Researcher: The starting design is a nanobody against a cytochrome b5 heme-binding domain-containing protein from the leotiomyceta fungi.

Target sequence: MVEHEPEPKRFEPKVPVQLDPPKDDPITVEELSKCDGTDPSRPTLVAIKGIVFDVSKNPAYGPNGQYHVFAGKDPSRALACSSLKPEDCRPDWYDLDDKEKTVLSEWFTFFSKRYNIVGKVKDATNY

Starting nanobody: EVQLLESGGGEVQPGGSLRLSCAASGFPLLPLYMSWYRQAPGKQREWVSVIEFEDDTYYAESVKGRFTISRDNAKNTLYLQMSSLRAEDTAVYYCTSSPLGSRGEYSPYDYWGQGTLVTVKP

Structure prediction before any mutation:
Amino acid sequence: MVEHEPEPKRFEPKVPVQLDPPKDDPITVEELSKCDGTDPSRPTLVAIKGIVFDVSKNPAYGPNGQYHVFAGKDPSRALACSSLKPEDCRPDWYDLDDKEKTVLSEWFTFFSKRYNIVGKVKDATNY
Amino acid sequence: EVQLLESGGGEVQPGGSLRLSCAASGFPLLPLYMSWYRQAPGKQREWVSVIEFEDDTYYAESVKGRFTISRDNAKNTLYLQMSSLRAEDTAVYYCTSSPLGSRGEYSPYDYWGQGTLVTVKP
């Protein structure tokens, strides 16, 4: 019998977050790419599995942030593979193995508890 | 191949300090959760600390205020700064990476290091 106590739940944000109802407005790849944190008149956006999250409140995605490589993109493949390589910041993930797909699902859950969903990538096929 | 390698263990006097390191190789650069566990002789393995992707940190009550978890993503390295060490901190310390987070006892997707021994002299 394993008696090790589980660690505290890790999907809940440490500071409670009030989220808006999800939106499903289409956002083109071109529009998304402009929302990369370099233009203060635009939100900073990251798409995961074609669903667009507003990450503006987190400077880690901004121009000097360690996760800026994801901003304005759908880095689903990079997240599934836990990669910061720019060549992995692309939406296709269906060919990955079950572990990588499960990791991507965990990332989706993580973002869903912290950031507003502001739309969907127009014509996305990577849901 | 993913590997986690702990270092920095050793003998220390009560009240002393140590910094443990965990170097990751073959490993995704962005682990969703990284943790420290420890196992004292004759005791069950216990959770010590966790750092999540956006750097929120959590600590077991027994180490709060004395231990600090941190990481350097550029070096792919996790740290545990231990201070005010006590005899009860003597244990083998293990680094883990969990892309799924803990939802029960143990996950087949977790990666574990081989451990580094910390001995606090009586």

How does it sit on the target?

Modeller: The complexes are computer models, and every binding outcome is a prediction drawn from them, with nothing measured. Numbering runs sequentially along each chain, without an antibody scheme.

In CDR1, binder L32 lies against target E106, W107 and F110. In CDR2, binder F53 meets the target's aromatic side chains, while binder residues 56 to 58 run alongside target K14. CDR3 reaches target helix residues K99, V103 and E106, and framework W47 rests on E7 and P8 of the target's N-terminal loop.

Researcher: Each step is compared with the incumbent, the best design so far. What does T57->K do?

Modeller: Binder T57, in CDR2, hydrogen bonds through its backbone to target K14. The variant scores about level with the incumbent, which stays. Lysine keeps that bond, although binder L100 loses contact with target E106. A main-chain interaction probably depends little on the side chain.

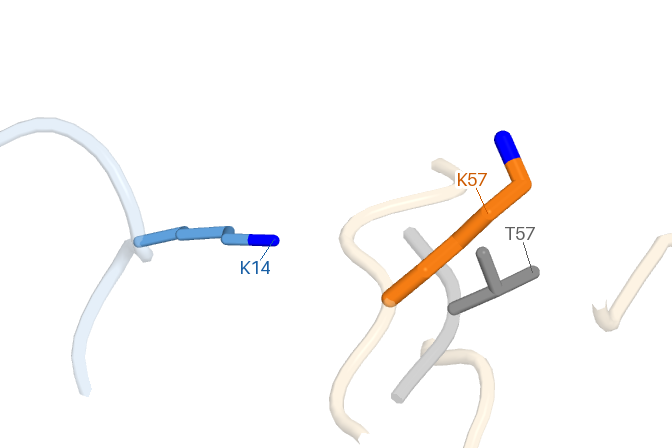
T57->K beside target K14, with the old side chain gray, the new one orange and the target's residues blue. Dashes in these pictures mark polar contacts in a single prediction; the text goes by what most predictions agree on, which may be fewer bonds.

Researcher: What about F53->P?

Modeller: This CDR2 phenylalanine lies against target Y67, W107 and F110. Proline is predicted to improve binding and is carried forward. It still touches W107 and F110, and its backbone now hydrogen bonds to Y67. Binder W47 and E61 gain contacts with target E5, and binder V50 with target E7, while binder L29 and L32 lose target L84 and F110, respectively. The smaller, more rigid residue may let the nanobody settle differently.

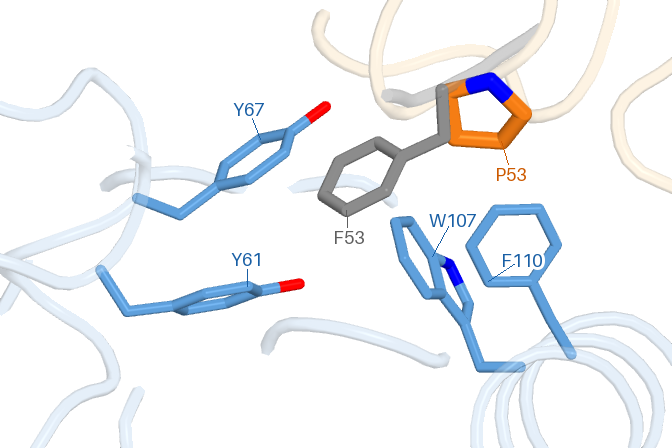
F53->P among target Y61, Y67, W107 and F110.

Researcher: How does Y58->N fare?

Modeller: In the incumbent, this CDR2 tyrosine contacts target P8 and K14 and hydrogen bonds to the K14 backbone. Asparagine scores below it. Only the P8 contact remains, and binder D56 also loses K14. The shorter side chain probably cannot span both parts of the target loop.

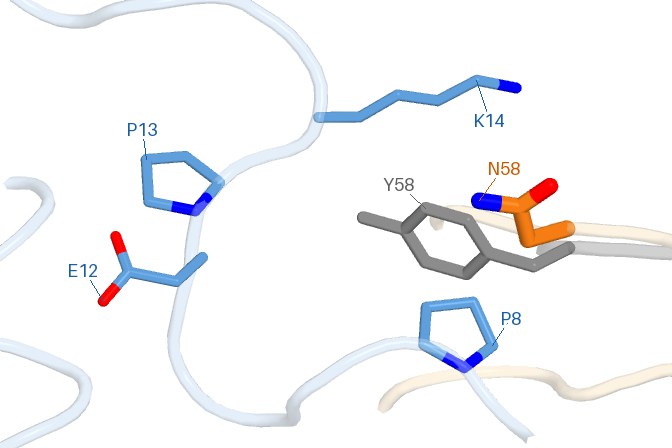
Y58->N with target P8, E12, P13 and K14.

Researcher: And S102->R, in CDR3?

Modeller: Binder S102 only grazes target R10. The mutation is computed to be strongly unfavorable. Arginine lies against R10, bringing two positive charges together, so repulsion is a likely cause. Binder L29 regains target L84, but binder L30, Y33 and W47 lose contacts with target Y67, R10 and E5, respectively.

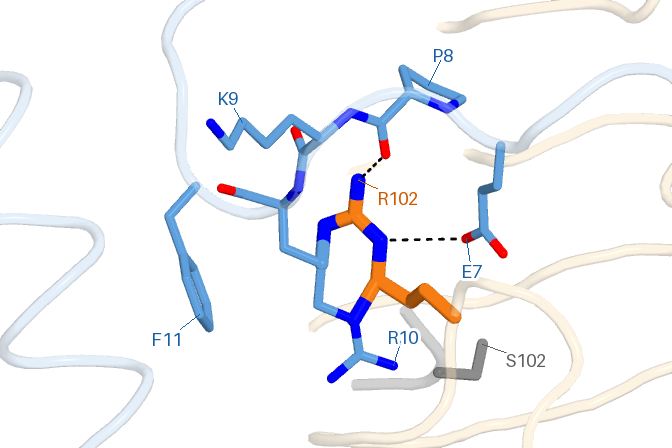
S102->R beside the target stretch from E7 to F11.

Researcher: What happens with Y109->H?

Modeller: Binder Y109, in CDR3, has no consistent partner in the incumbent. Histidine is predicted to impair binding, even though it forms a hydrogen bond to target E7. The contacts do not explain this result.

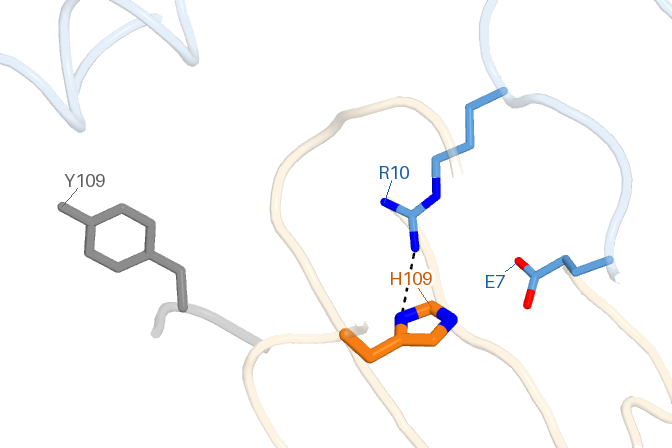
Y109->H near target E7 and R10, with the old binder superimposed on the new pose.

Researcher: How does G101->T compare?

Modeller: The backbone of this CDR3 glycine hydrogen bonds to target E106. The variant scores below the incumbent. Threonine loses the bond and merely brushes target R10, F11 and E106, though binder Y33 gains contact with target F110. Glycine may allow a backbone shape or close approach that a larger residue hinders.

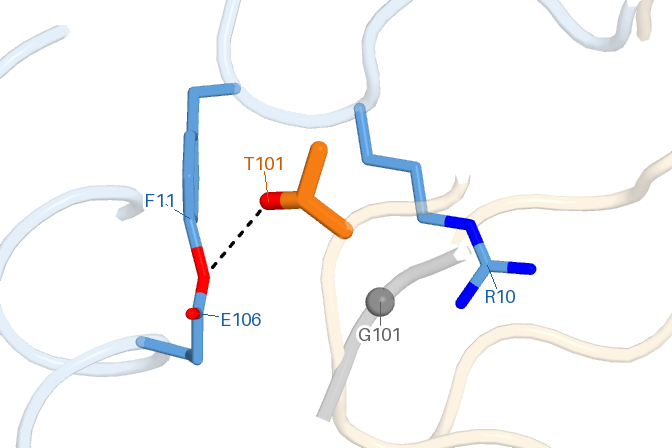
G101->T with target R10, F11 and E106.

Researcher: What does Y109->D give?

Modeller: Again the starting point is the binder's tyrosine, with no stable hold on the target. Aspartate scores far below the incumbent, and the variant cannot be placed reliably, so its contacts are unknown. With histidine also unfavorable, the tyrosine may support the shape of CDR3, but that is conjecture.

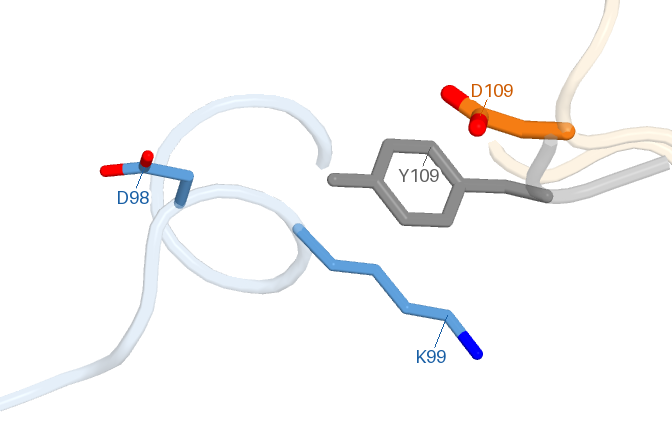
Y109->D near target D98 and K99, with the variant superimposed on the earlier design's pose.

Researcher: Back in CDR2, what about E54->I?

Modeller: Binder E54 hydrogen bonds to target N58, Y61 and Y115, and rests against both tyrosines and target F110. Isoleucine is predicted to impair binding severely, and no dependable arrangement of the complex emerges. Its side chain cannot accept hydrogen bonds, which suggests that this site needs a polar partner despite its aromatic lining.

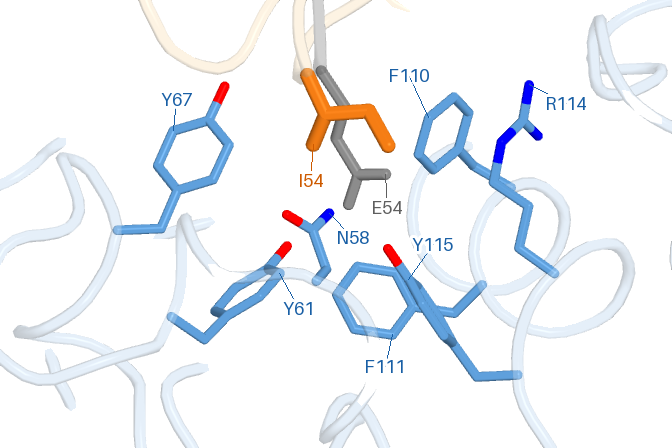
E54->I among target N58, Y61, F110, Y115 and their neighbors.

Researcher: And L100->H?

Modeller: This CDR3 leucine sits on the target helix at K99, T102 and V103. Histidine is computed to be highly unfavorable, leaving the binder's placement uncertain. A flat, polar ring probably fits the aliphatic parts of those side chains less well than leucine does.

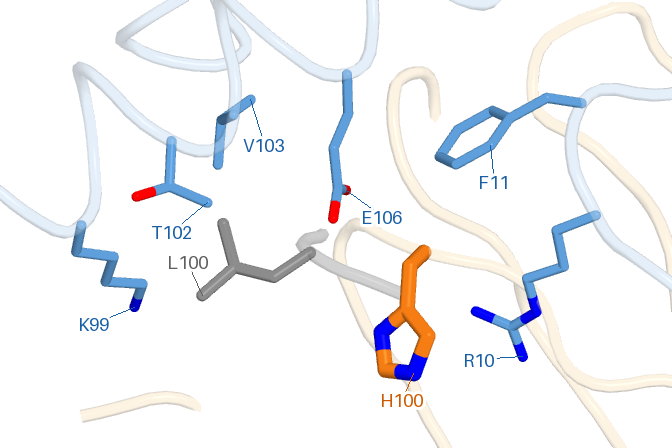
L100->H near target K99, T102, V103 and E106, with the variant overlaid on the earlier design's pose.

Researcher: What does L29->H do in CDR1?

Modeller: Binder L29 makes only glancing contact with target S82. The mutation scores below the incumbent. Yet histidine lies against target S82 and S83 and hydrogen bonds to their backbone, and binder L100 gains target F11. These gains do not account for the outcome; perhaps they fail to repay the cost of removing water from the polar groups.

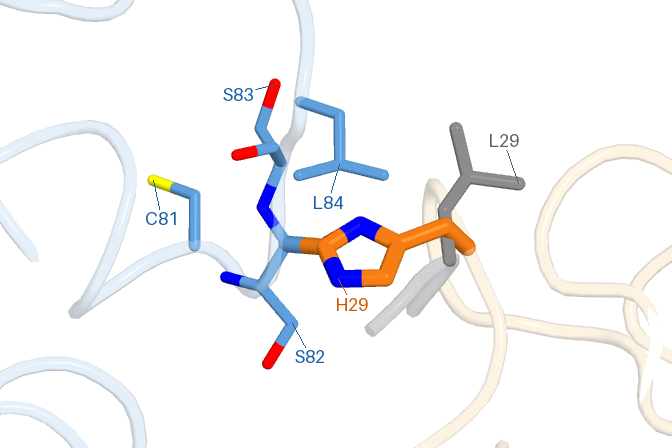
L29->H beside target C81, S82, S83 and L84.

Researcher: How does G101->D come out?

Modeller: It replaces the binder glycine whose backbone bonds to target E106. A large loss of binding is predicted, with no trustworthy geometry to inspect. As with threonine, a side chain may be hard to accommodate here, and a negative charge near E106 could add repulsion.

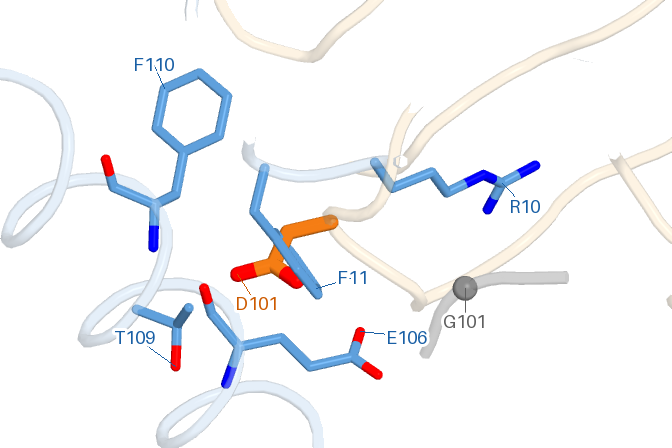
G101->D near target R10, F11, E106, T109 and F110, with the variant overlaid on the earlier design's pose.

Researcher: And the step S98->D?

Modeller: Binder S98, in CDR3, hydrogen bonds to target R10. Aspartate scores far below the incumbent, and the modelled complex is too uncertain to interpret. One might expect a salt bridge with R10, so the old contact offers no explanation. There may be too little room or water here for a carboxylate.

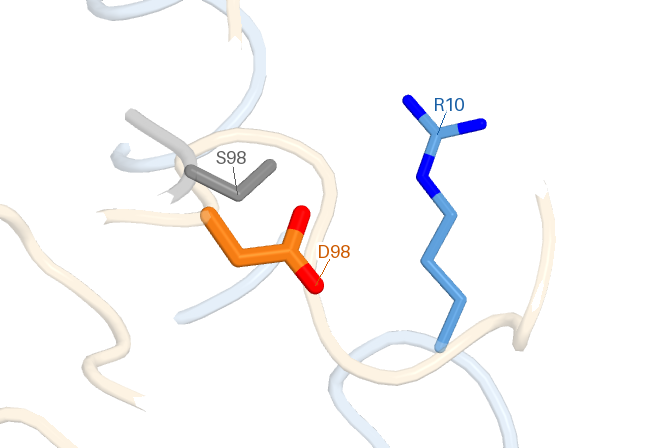
S98->D beside target R10.

Researcher: What happens with P31->L?

Modeller: This CDR1 proline has no persistent contact with the target. Leucine is predicted to improve binding greatly, and joins P53 in the incumbent. It reaches target Y67, F70, S82, S83, L84 and W107. Binder F27 gains target S82, and binder E54 now touches target Y67, taking over the backbone hydrogen bond from binder P53. Leucine probably fills a largely hydrophobic pocket that proline leaves empty.

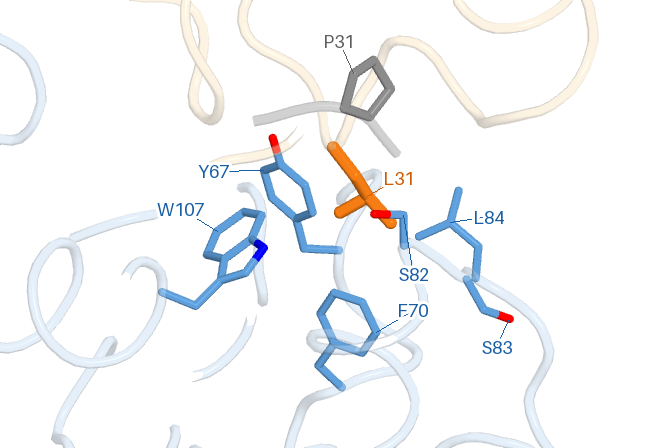
P31->L among target Y67, F70, S82, S83, L84 and W107.

Researcher: What about the charge reversal D110->R?

Modeller: Binder D110, in CDR3, forms a salt bridge with target K99. Arginine is computed to be favorable and is kept. It pairs with target E7 instead, which also gains a hydrogen bond from binder S35 and contact with binder Y37. Binder D56 bonds to the backbone of target K14, and binder E61 no longer sits close to the like-charged target E5. Anchoring E7 plausibly helps outweigh the lost bridge and the lost hydrogen bonds from binder Y33 and S98 to target F11 and R10.

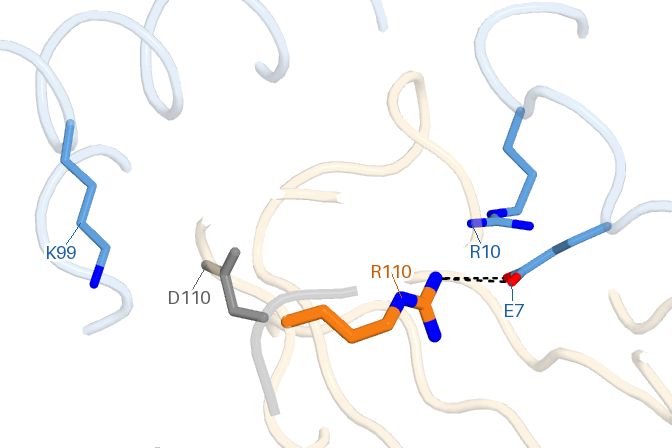
D110->R with target E7, R10 and K99.

Researcher: How does E52->Y fare on that background?

Modeller: Binder E52, in CDR2, makes a salt bridge with target R114. Tyrosine scores below the incumbent. It touches target F11 and F110 and hydrogen bonds to the backbone of target R10. Binder D56 takes up R114 and binder Y58 bonds to the backbone of target E12, while binder P28 loses target S82. The original charge pair seems to be worth more than these replacements.

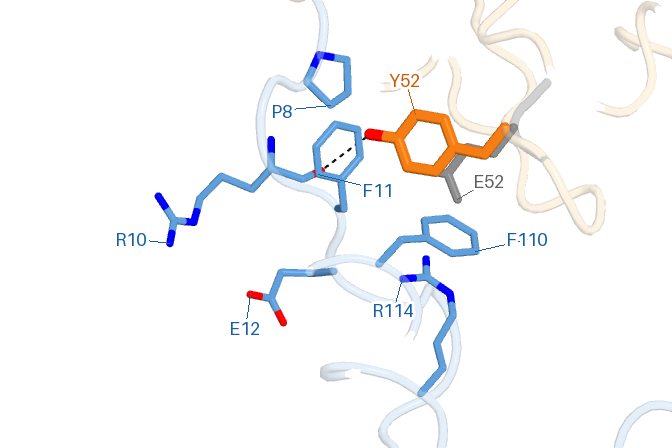
E52->Y with target P8, R10, F11, E12, F110 and R114.

Researcher: And R110->L?

Modeller: Binder R110 holds the salt bridge to target E7. Leucine is predicted to impair binding. It finds no lasting partner, and although binder R103 now pairs with E7, that apparently does not compensate. This suggests that arginine's advantage at 110 involves its own charge and reach.

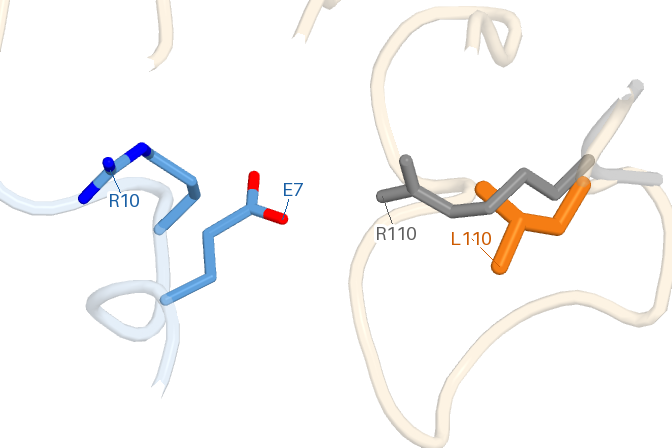
R110->L near target E7 and R10.

Researcher: What does T57->D do?

Modeller: Binder T57 still has its backbone bond to target K14. The mutation is computed to be roughly neutral, so threonine stays. Aspartate keeps the bond and adds a salt bridge to K14, perhaps too exposed to water to add much. With either charge tolerated, the backbone appears to matter most here.

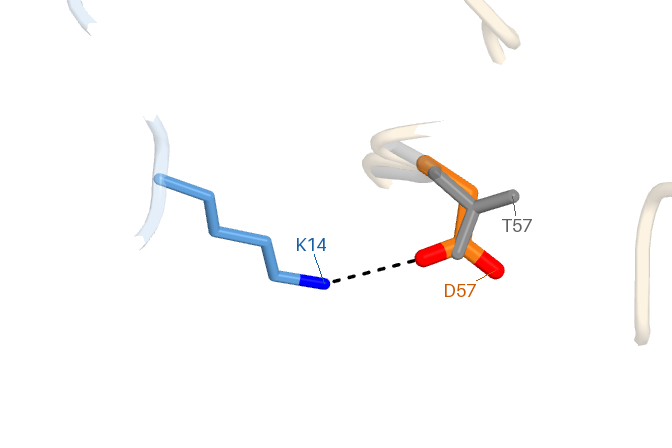
T57->D beside target K14.

Researcher: How about E52->W?

Modeller: This replaces the binder glutamate paired with target R114. Tryptophan is computed to be unfavorable. It lies against target R10 and F11, while binder D56 trades its packing against target K14 for a bridge to R114. Binder V50 gains target P8 and binder T57 adds a hydrogen bond to K14, but binder P28 loses target S82. As with tyrosine, aromatic contact seems a poor exchange for the glutamate's salt bridge.

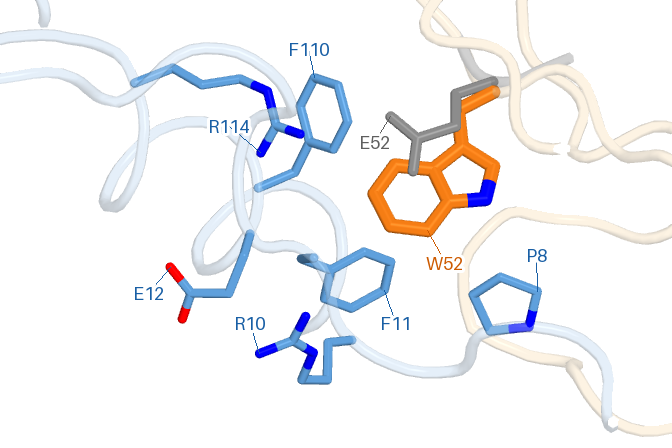
E52->W with target P8, R10, F11, E12, F110 and R114.

Researcher: Which design ranks highest overall?

Modeller: The one carrying F53->P, P31->L and D110->R. It scores far above the start, and its interface is modelled with confidence.

Final sequence: EVQLLESGGGEVQPGGSLRLSCAASGFPLLLLYMSWYRQAPGKQREWVSVIEPEDDTYYAESVKGRFTISRDNAKNTLYLQMSSLRAEDTAVYYCTSSPLGSRGEYSPYRYWGQGTLVTVKP

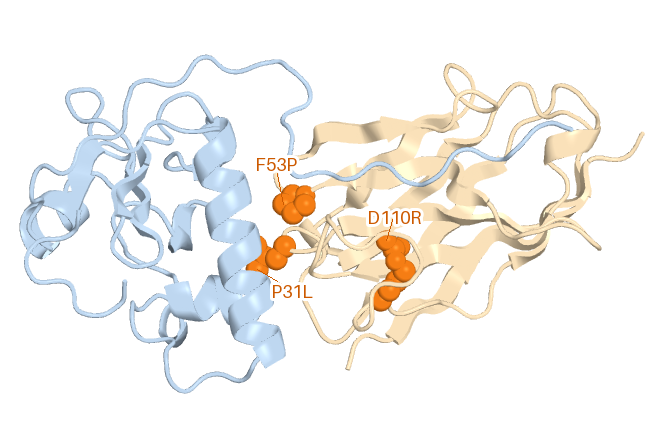
The whole final complex, with the target pale blue, the binder pale orange and the side chains that differ from the start as orange spheres.

Researcher: What does this target want from a binder?

Modeller: The predictions favor a hydrophobic side chain such as leucine at binder position 31, reaching target Y67, F70, L84 and W107, with a compact proline at binder 53 against W107. Around that core they favor specific polar pairings: binder E54 with target N58, Y61 and Y115, binder E52 with target R114, and binder R110 with target E7.

Along the target helix, they prefer leucine at binder 100 and glycine at 101. Tyrosine is preferred at binder 58, spanning target P8 and K14, and at binder 109, which touches target K99 in the final model. Binder 57 works through its backbone and tolerates either charge.

They disfavor aromatics at binder 52, isoleucine at 54, histidine at 29 or 100, aspartate at 98, 101 or 109, and arginine at 102 beside target R10. Added contacts alone are a weak guide, since several variants gain hydrogen bonds or salt bridges with no improvement in predicted binding.